Engineer: The target is UPF0235 protein HND53_08985 from Pseudomonadota: MSFYDWQDKNLLLKLHVQPRAKENSIVGIYNDNLKLKIKSPPVENKANKEIASYLAKEFSVTKSNVELISGQLNRDKKFLVKGVNVLPEWFKDLTE

The starting antibody Fv, numbered sequentially along each chain: VH: QVQLVQSGAELKKPGSSVKVSCKASGYDFTGYSMNWVKQAPGQGLEWIGRIYSKLNSIHYNQDFKDKATLTVDKSTNTAYMELSSLRSEDTAVYYCARGSGYGLDDWGQGTLVTVSS VL: DIQMTQSPSTLSASVGDRVTITCKASENIYSVLSWYQQKPGKAPKLLIYGASTLQTGVPSRFSGSGSGTDFTLTISSLQPDDFATYYCGQDFGTPLTFGQGTKVEVK

Predicted starting complex, target first:
């Protein structure tokens, strides 16, 4: 199973999130999910907001174009990135 | 300021090998891919492959899988491409180019490799 | 592999002309397309990424449009500095592939 799914120009991402990291970074694939280390402590909406900010920057979209779909209180989360025109290097690397 | 500086022109005999270097400066070397592109005389652009140091991965165009070997030296921010078993059709200018989500956004000056008897 | 087909191969134009170059992908690449300019003896230079976004420092007379499989580069009023060869390139799939190029030359 893949960590991503295209929905027209929108990209659904399945994440496995590790909080309290030293840096925000994509580190690979874990159990068919995109493994993301995030600096934020595991405080409810703080981590989710930081993830949305990180993905918006990586895909060059506004924060309002990144939506949490599921997993608000779970390490396994789904985010939708809307209006994708560029692909970050880690995405191209991991989907080859 | 992003800079990619390549090693100088090479004149090689058929059957030999060559290693072209590309020294990067002005950015976080591991955060971008390093790509290599061939341009034979009077011809278009052909992607050889890329190395993405952050995830320690290398991807080759299948047409170059037995021709080119890509490496990096992270301590000197230098990428290398070695071409083996050189033939006349390997005569070309070879470019290194930094890859980002925005395409190949910075290019080296090119290295002419000439293969003749 | 994703094939990129440019047209025309060569285009003769005068300063001030509106120039249009097309690029067709053999399969859907969404908008993950870049345009490059190359002058003789020099490396290619990125002009446009994401099909329509100008790279920093690129004059506004350049524009890009399209998505899916059909893409266009337009130069609204050709300048002397714009005589060059133009390539489209896709970085949606591996291998990265380029169109065969369009040479824009003096009429």
């Amino acid at each position: 199973m893949s960590f991503y799914d295209w929905q027209d120009k929108n990209l659904l991402l399945k994440l496995h999130v590790q909080p309290r990291a030293k840096e925000n970074s994509i580190v690979g694939i874990y159990n068919d999910n995109l493994k993301l280390k995030i600096k934020s402590p595991p405080v409810e909406n703080k981590a989710n907001k930081e993830i949305a900010s990180y993905l918006a920057k990586e895909f060059s979209v506004t924060k309002s174009n990144v939506e949490l779909i599921s997993g608000q209180l779970n390490r396994d989360k789904k985010f939708l990135v809307k209006g994708v025109n560029v692909l970050p290097e880690w995405f191209k690397d991991l989907t080859e | 300021q992003v800079q990619l500086v390549q090693s100088g022109a090479e004149l090689k005999k058929p059957g030999s090998s060559v290693k072209v270097s590309c020294k990067a400066s002005g950015y976080d070397f591991t955060g971008y891919s390093m790509n290599w592109v061939k341009q034979a005389p009077g011809q278009g652009l052909e992607w050889i492959g890329r190395i993405y140091s952050k995830l320690n991965s290398i991807h080759y165009n299948q047409d170059f899988k037995d021709k080119a070997t890509l490496t990096v030296d992270k301590s000197t921010n230098t990428a290398y491409m070695e071409l083996s078993s050189l033939r006349s059709e390997d005569t070309a200018v070879y470019y290194c180019a930094r890859g980002s989500g925005y395409g190949l956004d910075d290019w080296g000056q090119g290295t002419l490799v000439t293969v003749s008897s | 592999d994703i094939q990129m087909t440019q047209s025309p191969s060569t285009l003769s134009a005068s300063v001030g002309d509106r120039v249009t170059i097309t690029c067709k992908a053999s399969e859907n690449i969404y908008s993950v397309l870049s345009w490059y300019q190359q002058k003789p003896g020099k490396a290619p230079k990125l002009l446009i990424y994401g099909a329509s976004t100008l790279q920093t420092g690129v004059p506004s007379r350049f524009s890009g449009s399209g998505s899916g499989t059909d893409f266009t580069l337009t130069i609204s009023s050709l300048q002397p500095d714009d005589f060059a060869t133009y390539y489209c390139g896709q970085d949606f799939g591996t291998p990265l592939t380029f169109g065969q190029g369009t040479k824009v030359e003096v009429k």

Analyst: Every structure and outcome here is a prediction, with no measured affinity behind it.

Engineer: How does heavy S33→N in CDR-H1 fare?

Analyst: It ranks far worse than the start. Serine hydrogen-bonds to target E89, in a helix, and with asparagine the complex cannot be modelled reliably. Asparagine can also donate hydrogen bonds, so its extra bulk may be the problem.

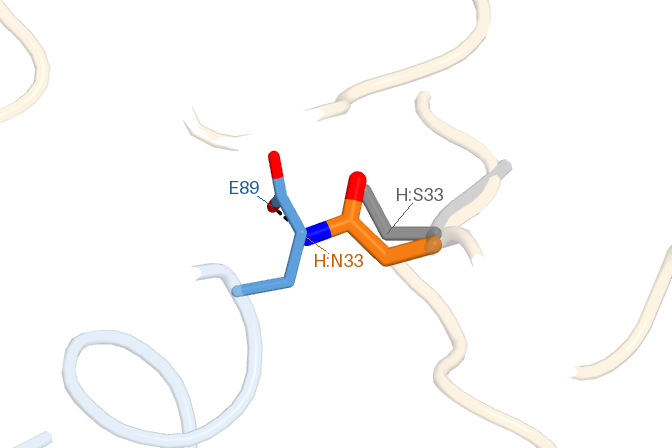
Heavy S33→N beside target E89, with the old side chain gray, the new one orange and the target's residues blue. In every panel, a dashed line is a polar contact in that particular model; the description keeps to bonds found in a majority of the models.

Engineer: What about light L96→V in CDR-L3?

Analyst: That ranks better and becomes the current lead. Neither leucine nor the smaller valine touches the target consistently, so the contacts don't explain the gain.

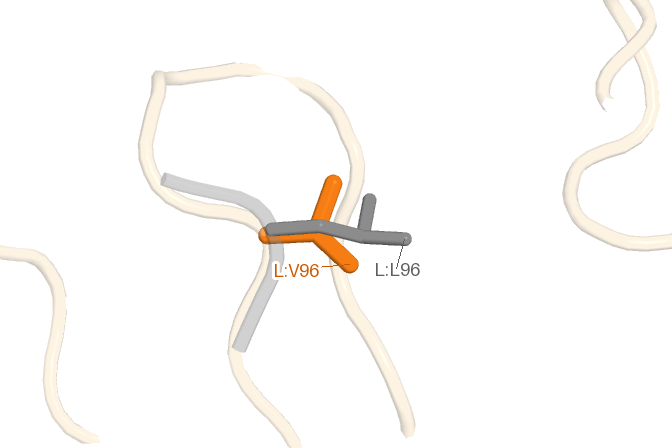
Light L96→V, with no target residue close enough to draw.

Engineer: And heavy G101→Y in CDR-H3, with light Y30→F in CDR-L1?

Analyst: The pair ranks worse than the current lead. Glycine only grazes target V86 through E89 and K92, whereas tyrosine rests against target S60, V86 and L87. However, heavy Y102 loses its hydrogen bond to target S60. Light F30, lacking the hydroxyl, keeps target W6 and D8 but loses K9. Either mutation could be responsible.

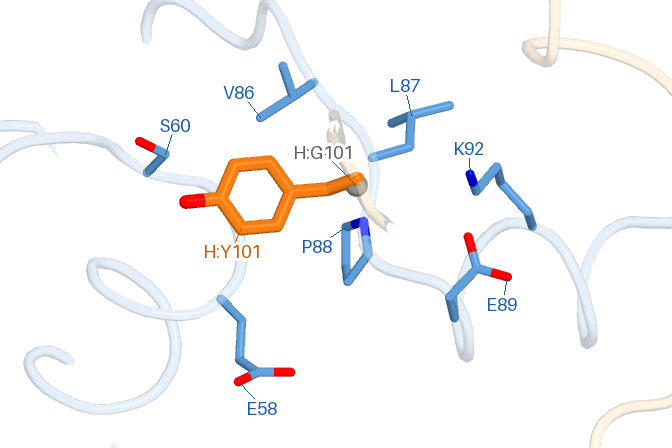
Heavy G101→Y among target E58, S60, V86, L87, P88, E89 and K92.

Engineer: Suppose we combine heavy Y102→N in CDR-H3 with light G50→E in CDR-L2.

Analyst: The calculation strongly disfavors that and settles on no dependable binding arrangement. Heavy Y102 normally bonds to target S60 and covers V86, while light G50 just brushes target N85 and V86. Losing the ring or crowding that loop could each do harm.

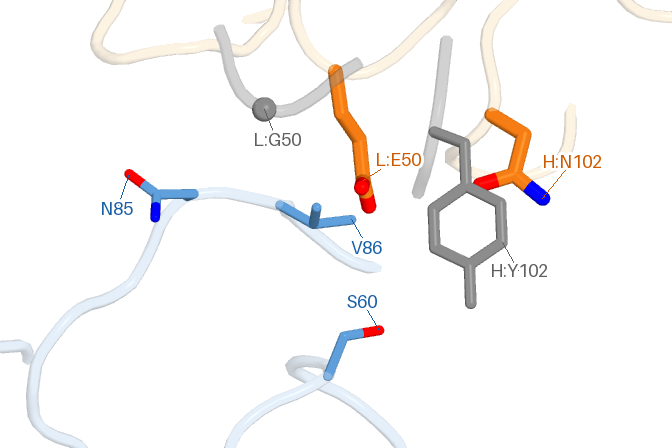
Light G50→E and heavy Y102→N near target S60, N85 and V86.

Engineer: What does light G50→K do alone?

Analyst: It ranks far worse, leaving the antibody's placement uncertain. Mutants with either charge here fare badly, which suggests little room for a long side chain beside target N85 and V86.

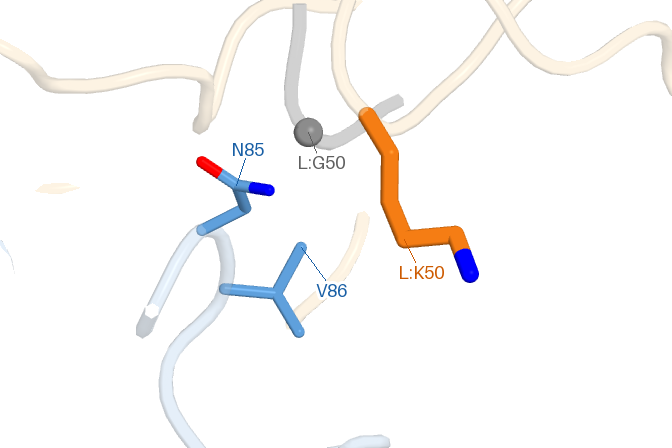
Light G50→K beside target N85 and V86.

Engineer: How about heavy S33→K?

Analyst: This mutant is heavily disfavored. Lysine could in principle replace serine's hydrogen bond to target E89 with a salt bridge, but no trustworthy complex emerges. As with asparagine, size seems the likely obstacle.

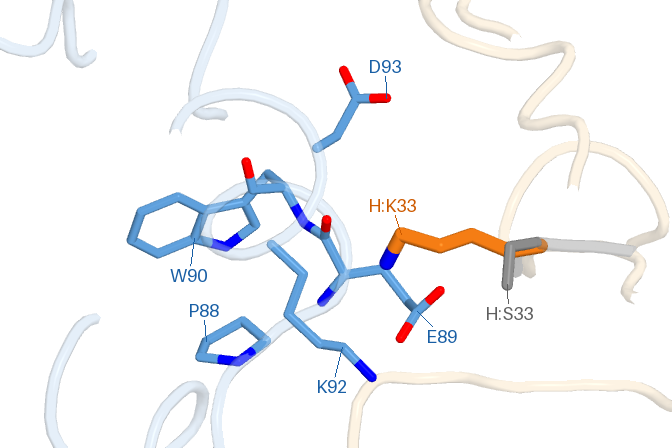
Heavy S33→K laid onto the earlier design's pose, near target P88, E89, W90, K92 and D93.

Engineer: Take heavy Y52→F in CDR-H2 together with light Y30→E.

Analyst: Together they rank worse. Phenylalanine preserves the ring's contacts with target E89, W90 and D93. Light E30 keeps target W6 but loses D8 and K9, perhaps because D8 repels another acid. The missing heavy-chain hydroxyl may also matter.

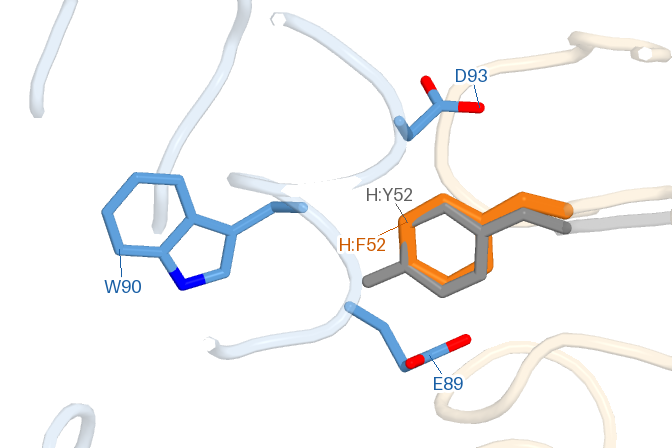
Heavy Y52→F against target E89, W90 and D93.

Engineer: What happens with heavy S100→D in CDR-H3?

Analyst: It ranks far below the current lead. Serine's backbone hydrogen-bonds to target K92, while aspartate leaves the binding geometry unresolved. It may fit poorly, and its charge would sit near the acidic target E89.

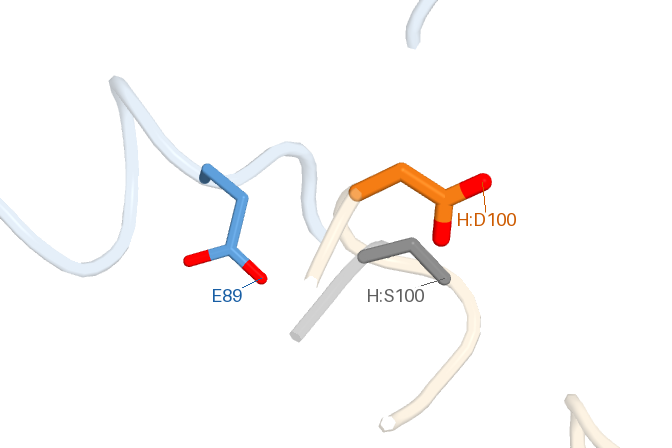
Heavy S100→D near target E89.

Engineer: And heavy S100→A with light V32→S in CDR-L1?

Analyst: Those are strongly disfavored, with no credible model of the complex. Alanine could still make the backbone bond to target K92, but lacks serine's hydroxyl. Light S32 removes the hydrophobic side chain that meets target L87. The two effects can't be separated.

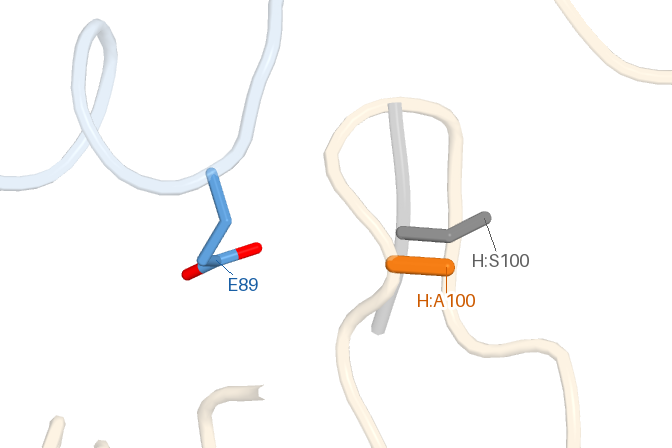
Heavy S100→A near target E89.

Engineer: Consider heavy S33→R plus heavy S57→D in CDR-H2.

Analyst: The combination ranks far worse, and its position on the target is unclear. These serines bond to target E89 and D93, respectively. Arginine is another large residue at an apparently tight site, and aspartate would face a like charge.

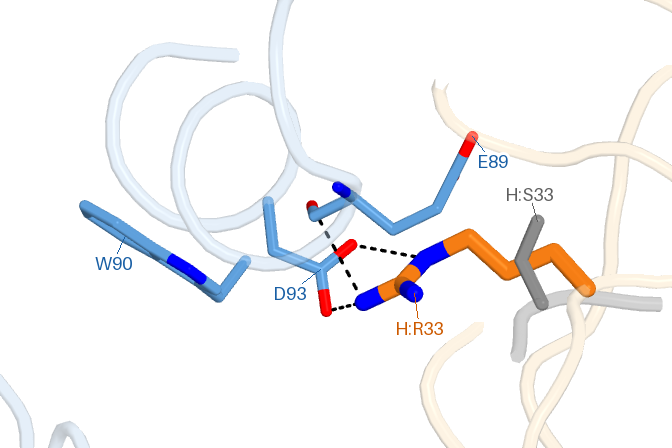
Heavy S33→R near target E89, W90 and D93.

Engineer: Where does light T94→K in CDR-L3 land?

Analyst: It ranks far better, and the current lead now carries it alongside light V96. Threonine touches and hydrogen-bonds to target E96, whereas lysine bonds to the backbone of target K92 and T95. Its amino group plausibly suits the carbonyls exposed at the end of that helix. The gain comes even though heavy H59 loses its contacts with target E96 and heavy Y102 its bond to target S60.

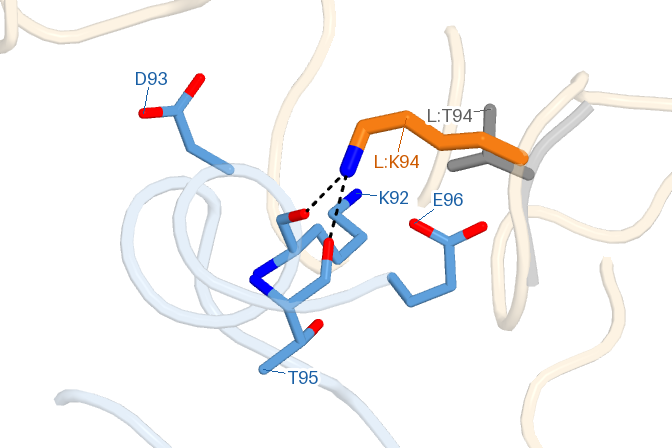
Light T94→K near target K92, D93, T95 and E96.

Engineer: What about heavy S57→R with heavy G99→V in CDR-H3?

Analyst: The calculation ranks that far worse. Arginine trades serine's hydrogen bond for a salt bridge to target D93 and also touches L94. Valine presses on target E89, which glycine only skims. Meanwhile, heavy L55 loses contact with target W90 and D93, so the added bulk may displace the helix from its existing partners.

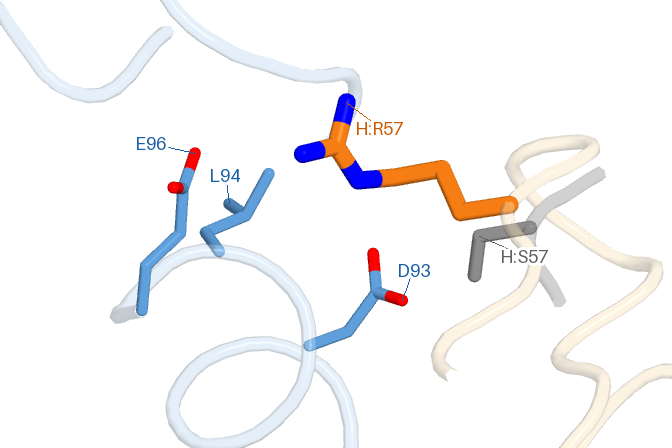
Heavy S57→R near target D93, L94 and E96.

Engineer: How does heavy S100→Y compare?

Analyst: It is strongly disfavored. Tyrosine bonds to target E58 and lies against P88 and E89, and the backbone bond shifts from target K92 to E89. Heavy S33 and R50 gain contacts with target E89, and heavy Y102 regains its bond to target S60. These additions don't explain the drop, though the rearrangement may sacrifice a better fit.

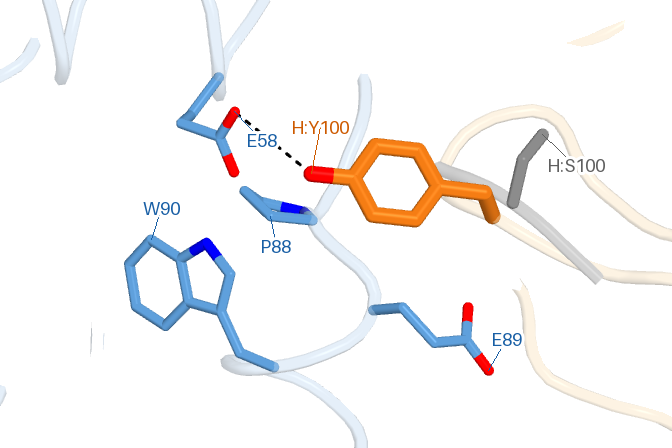
Heavy S100→Y among target E58, P88, E89 and W90.

Engineer: And heavy Y52→A with heavy S100→I?

Analyst: That mutant ranks far worse and yields no convincing complex. Alanine removes the ring covering target E89, W90 and D93. Isoleucine adds a branched side chain where the backbone bonds to target K92. Either could disrupt the fit.

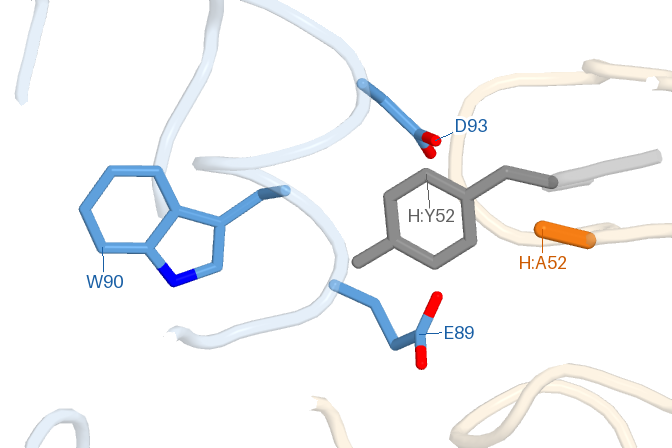
Heavy Y52→A near target E89, W90 and D93.

Engineer: What does light Y30→Q do?

Analyst: The ranking is essentially unchanged, so tyrosine stays. In the current lead it leans on target W6 and D8. Glutamine keeps the W6 contact and hydrogen-bonds to the backbone of D8, which suggests a ring isn't essential here.

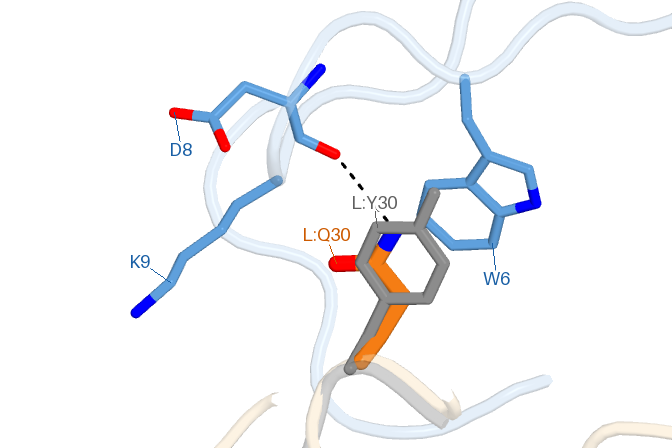
Light Y30→Q near target W6, D8 and K9.

Engineer: Suppose we pair heavy G101→K with light G93→K in CDR-L3.

Analyst: The pair is favored, and both join the current lead. Where glycine makes only glancing contact, heavy K101 bonds to target S60 and the backbone of K57 and E58, and lies against V86. Light K93 turns a faint contact with target E96 into a closer one. Lysine's reach and charge plausibly suit both a helix end and an acidic tail, but neither mutation can be credited alone.

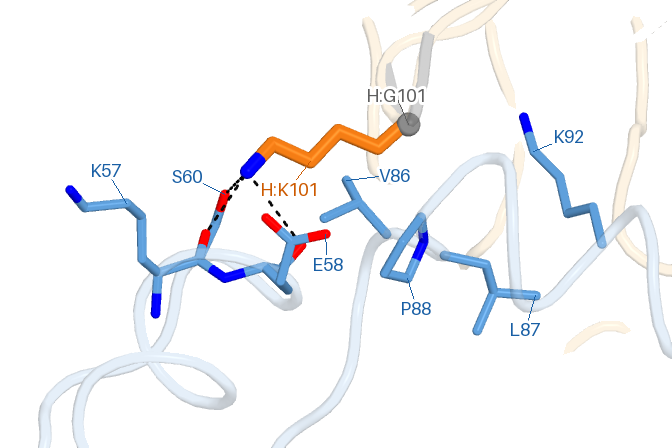
Heavy G101→K among target K57, E58, S60, V86, L87, P88 and K92.

Engineer: How about light Y30→K with light V32→I?

Analyst: They rank about level with the current lead and aren't kept. Lysine retains target W6 but loses D8, while isoleucine extends valine's contact with target L87 to N85 and V86. The effects may cancel, or both may be small.

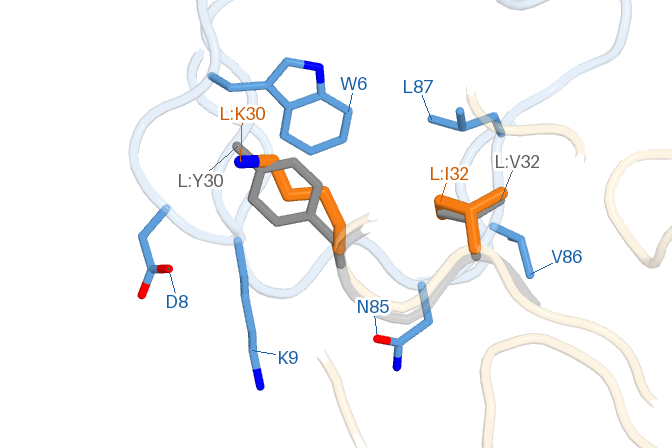
Light V32→I and Y30→K near target W6, D8, K9, N85, V86 and L87.

Engineer: Which design comes out best overall?

Analyst: The one with heavy G101→K and light G93→K, T94→K and L96→V. It ranks far better than the start, and its interface is predicted with confidence.

Its sequence is: VH: QVQLVQSGAELKKPGSSVKVSCKASGYDFTGYSMNWVKQAPGQGLEWIGRIYSKLNSIHYNQDFKDKATLTVDKSTNTAYMELSSLRSEDTAVYYCARGSKYGLDDWGQGTLVTVSS VL: DIQMTQSPSTLSASVGDRVTITCKASENIYSVLSWYQQKPGKAPKLLIYGASTLQTGVPSRFSGSGSGTDFTLTISSLQPDDFATYYCGQDFKKPVTFGQGTKVEVK

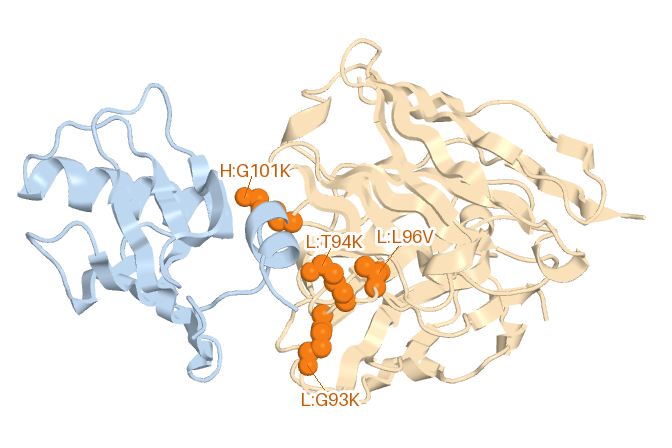
The final complex, with the target pale blue, the binder pale orange and the side chains that differ from the start as orange spheres.

Engineer: What does this target want from a binder?

Analyst: The predictions favor a close fit around the target's E89–L94 helix. Small serines at heavy 33, 57 and 100 bond to target E89, D93 and K92, respectively, the last through its backbone. Heavy Y52 and L55 provide aromatic and hydrophobic cover around target W90, and light D91 forms a salt bridge with target K92. Light V32 and Y49 cover target L87 and V86, while light 30, beside target W6, accepts tyrosine or glutamine.

Lysines that reach the target's backbone at helix ends are favored, most clearly at light 94, and also at heavy 101 when paired with light K93. Valine is preferred to leucine at light 96, for no evident reason.

The calculation argues against enlarging heavy S33, heavy S100 or light G50, even with a positive charge. Mutants with an acid near target D8, E89 or D93 also fare poorly, and extra contacts are no guarantee of a better ranking when they disturb the existing fit.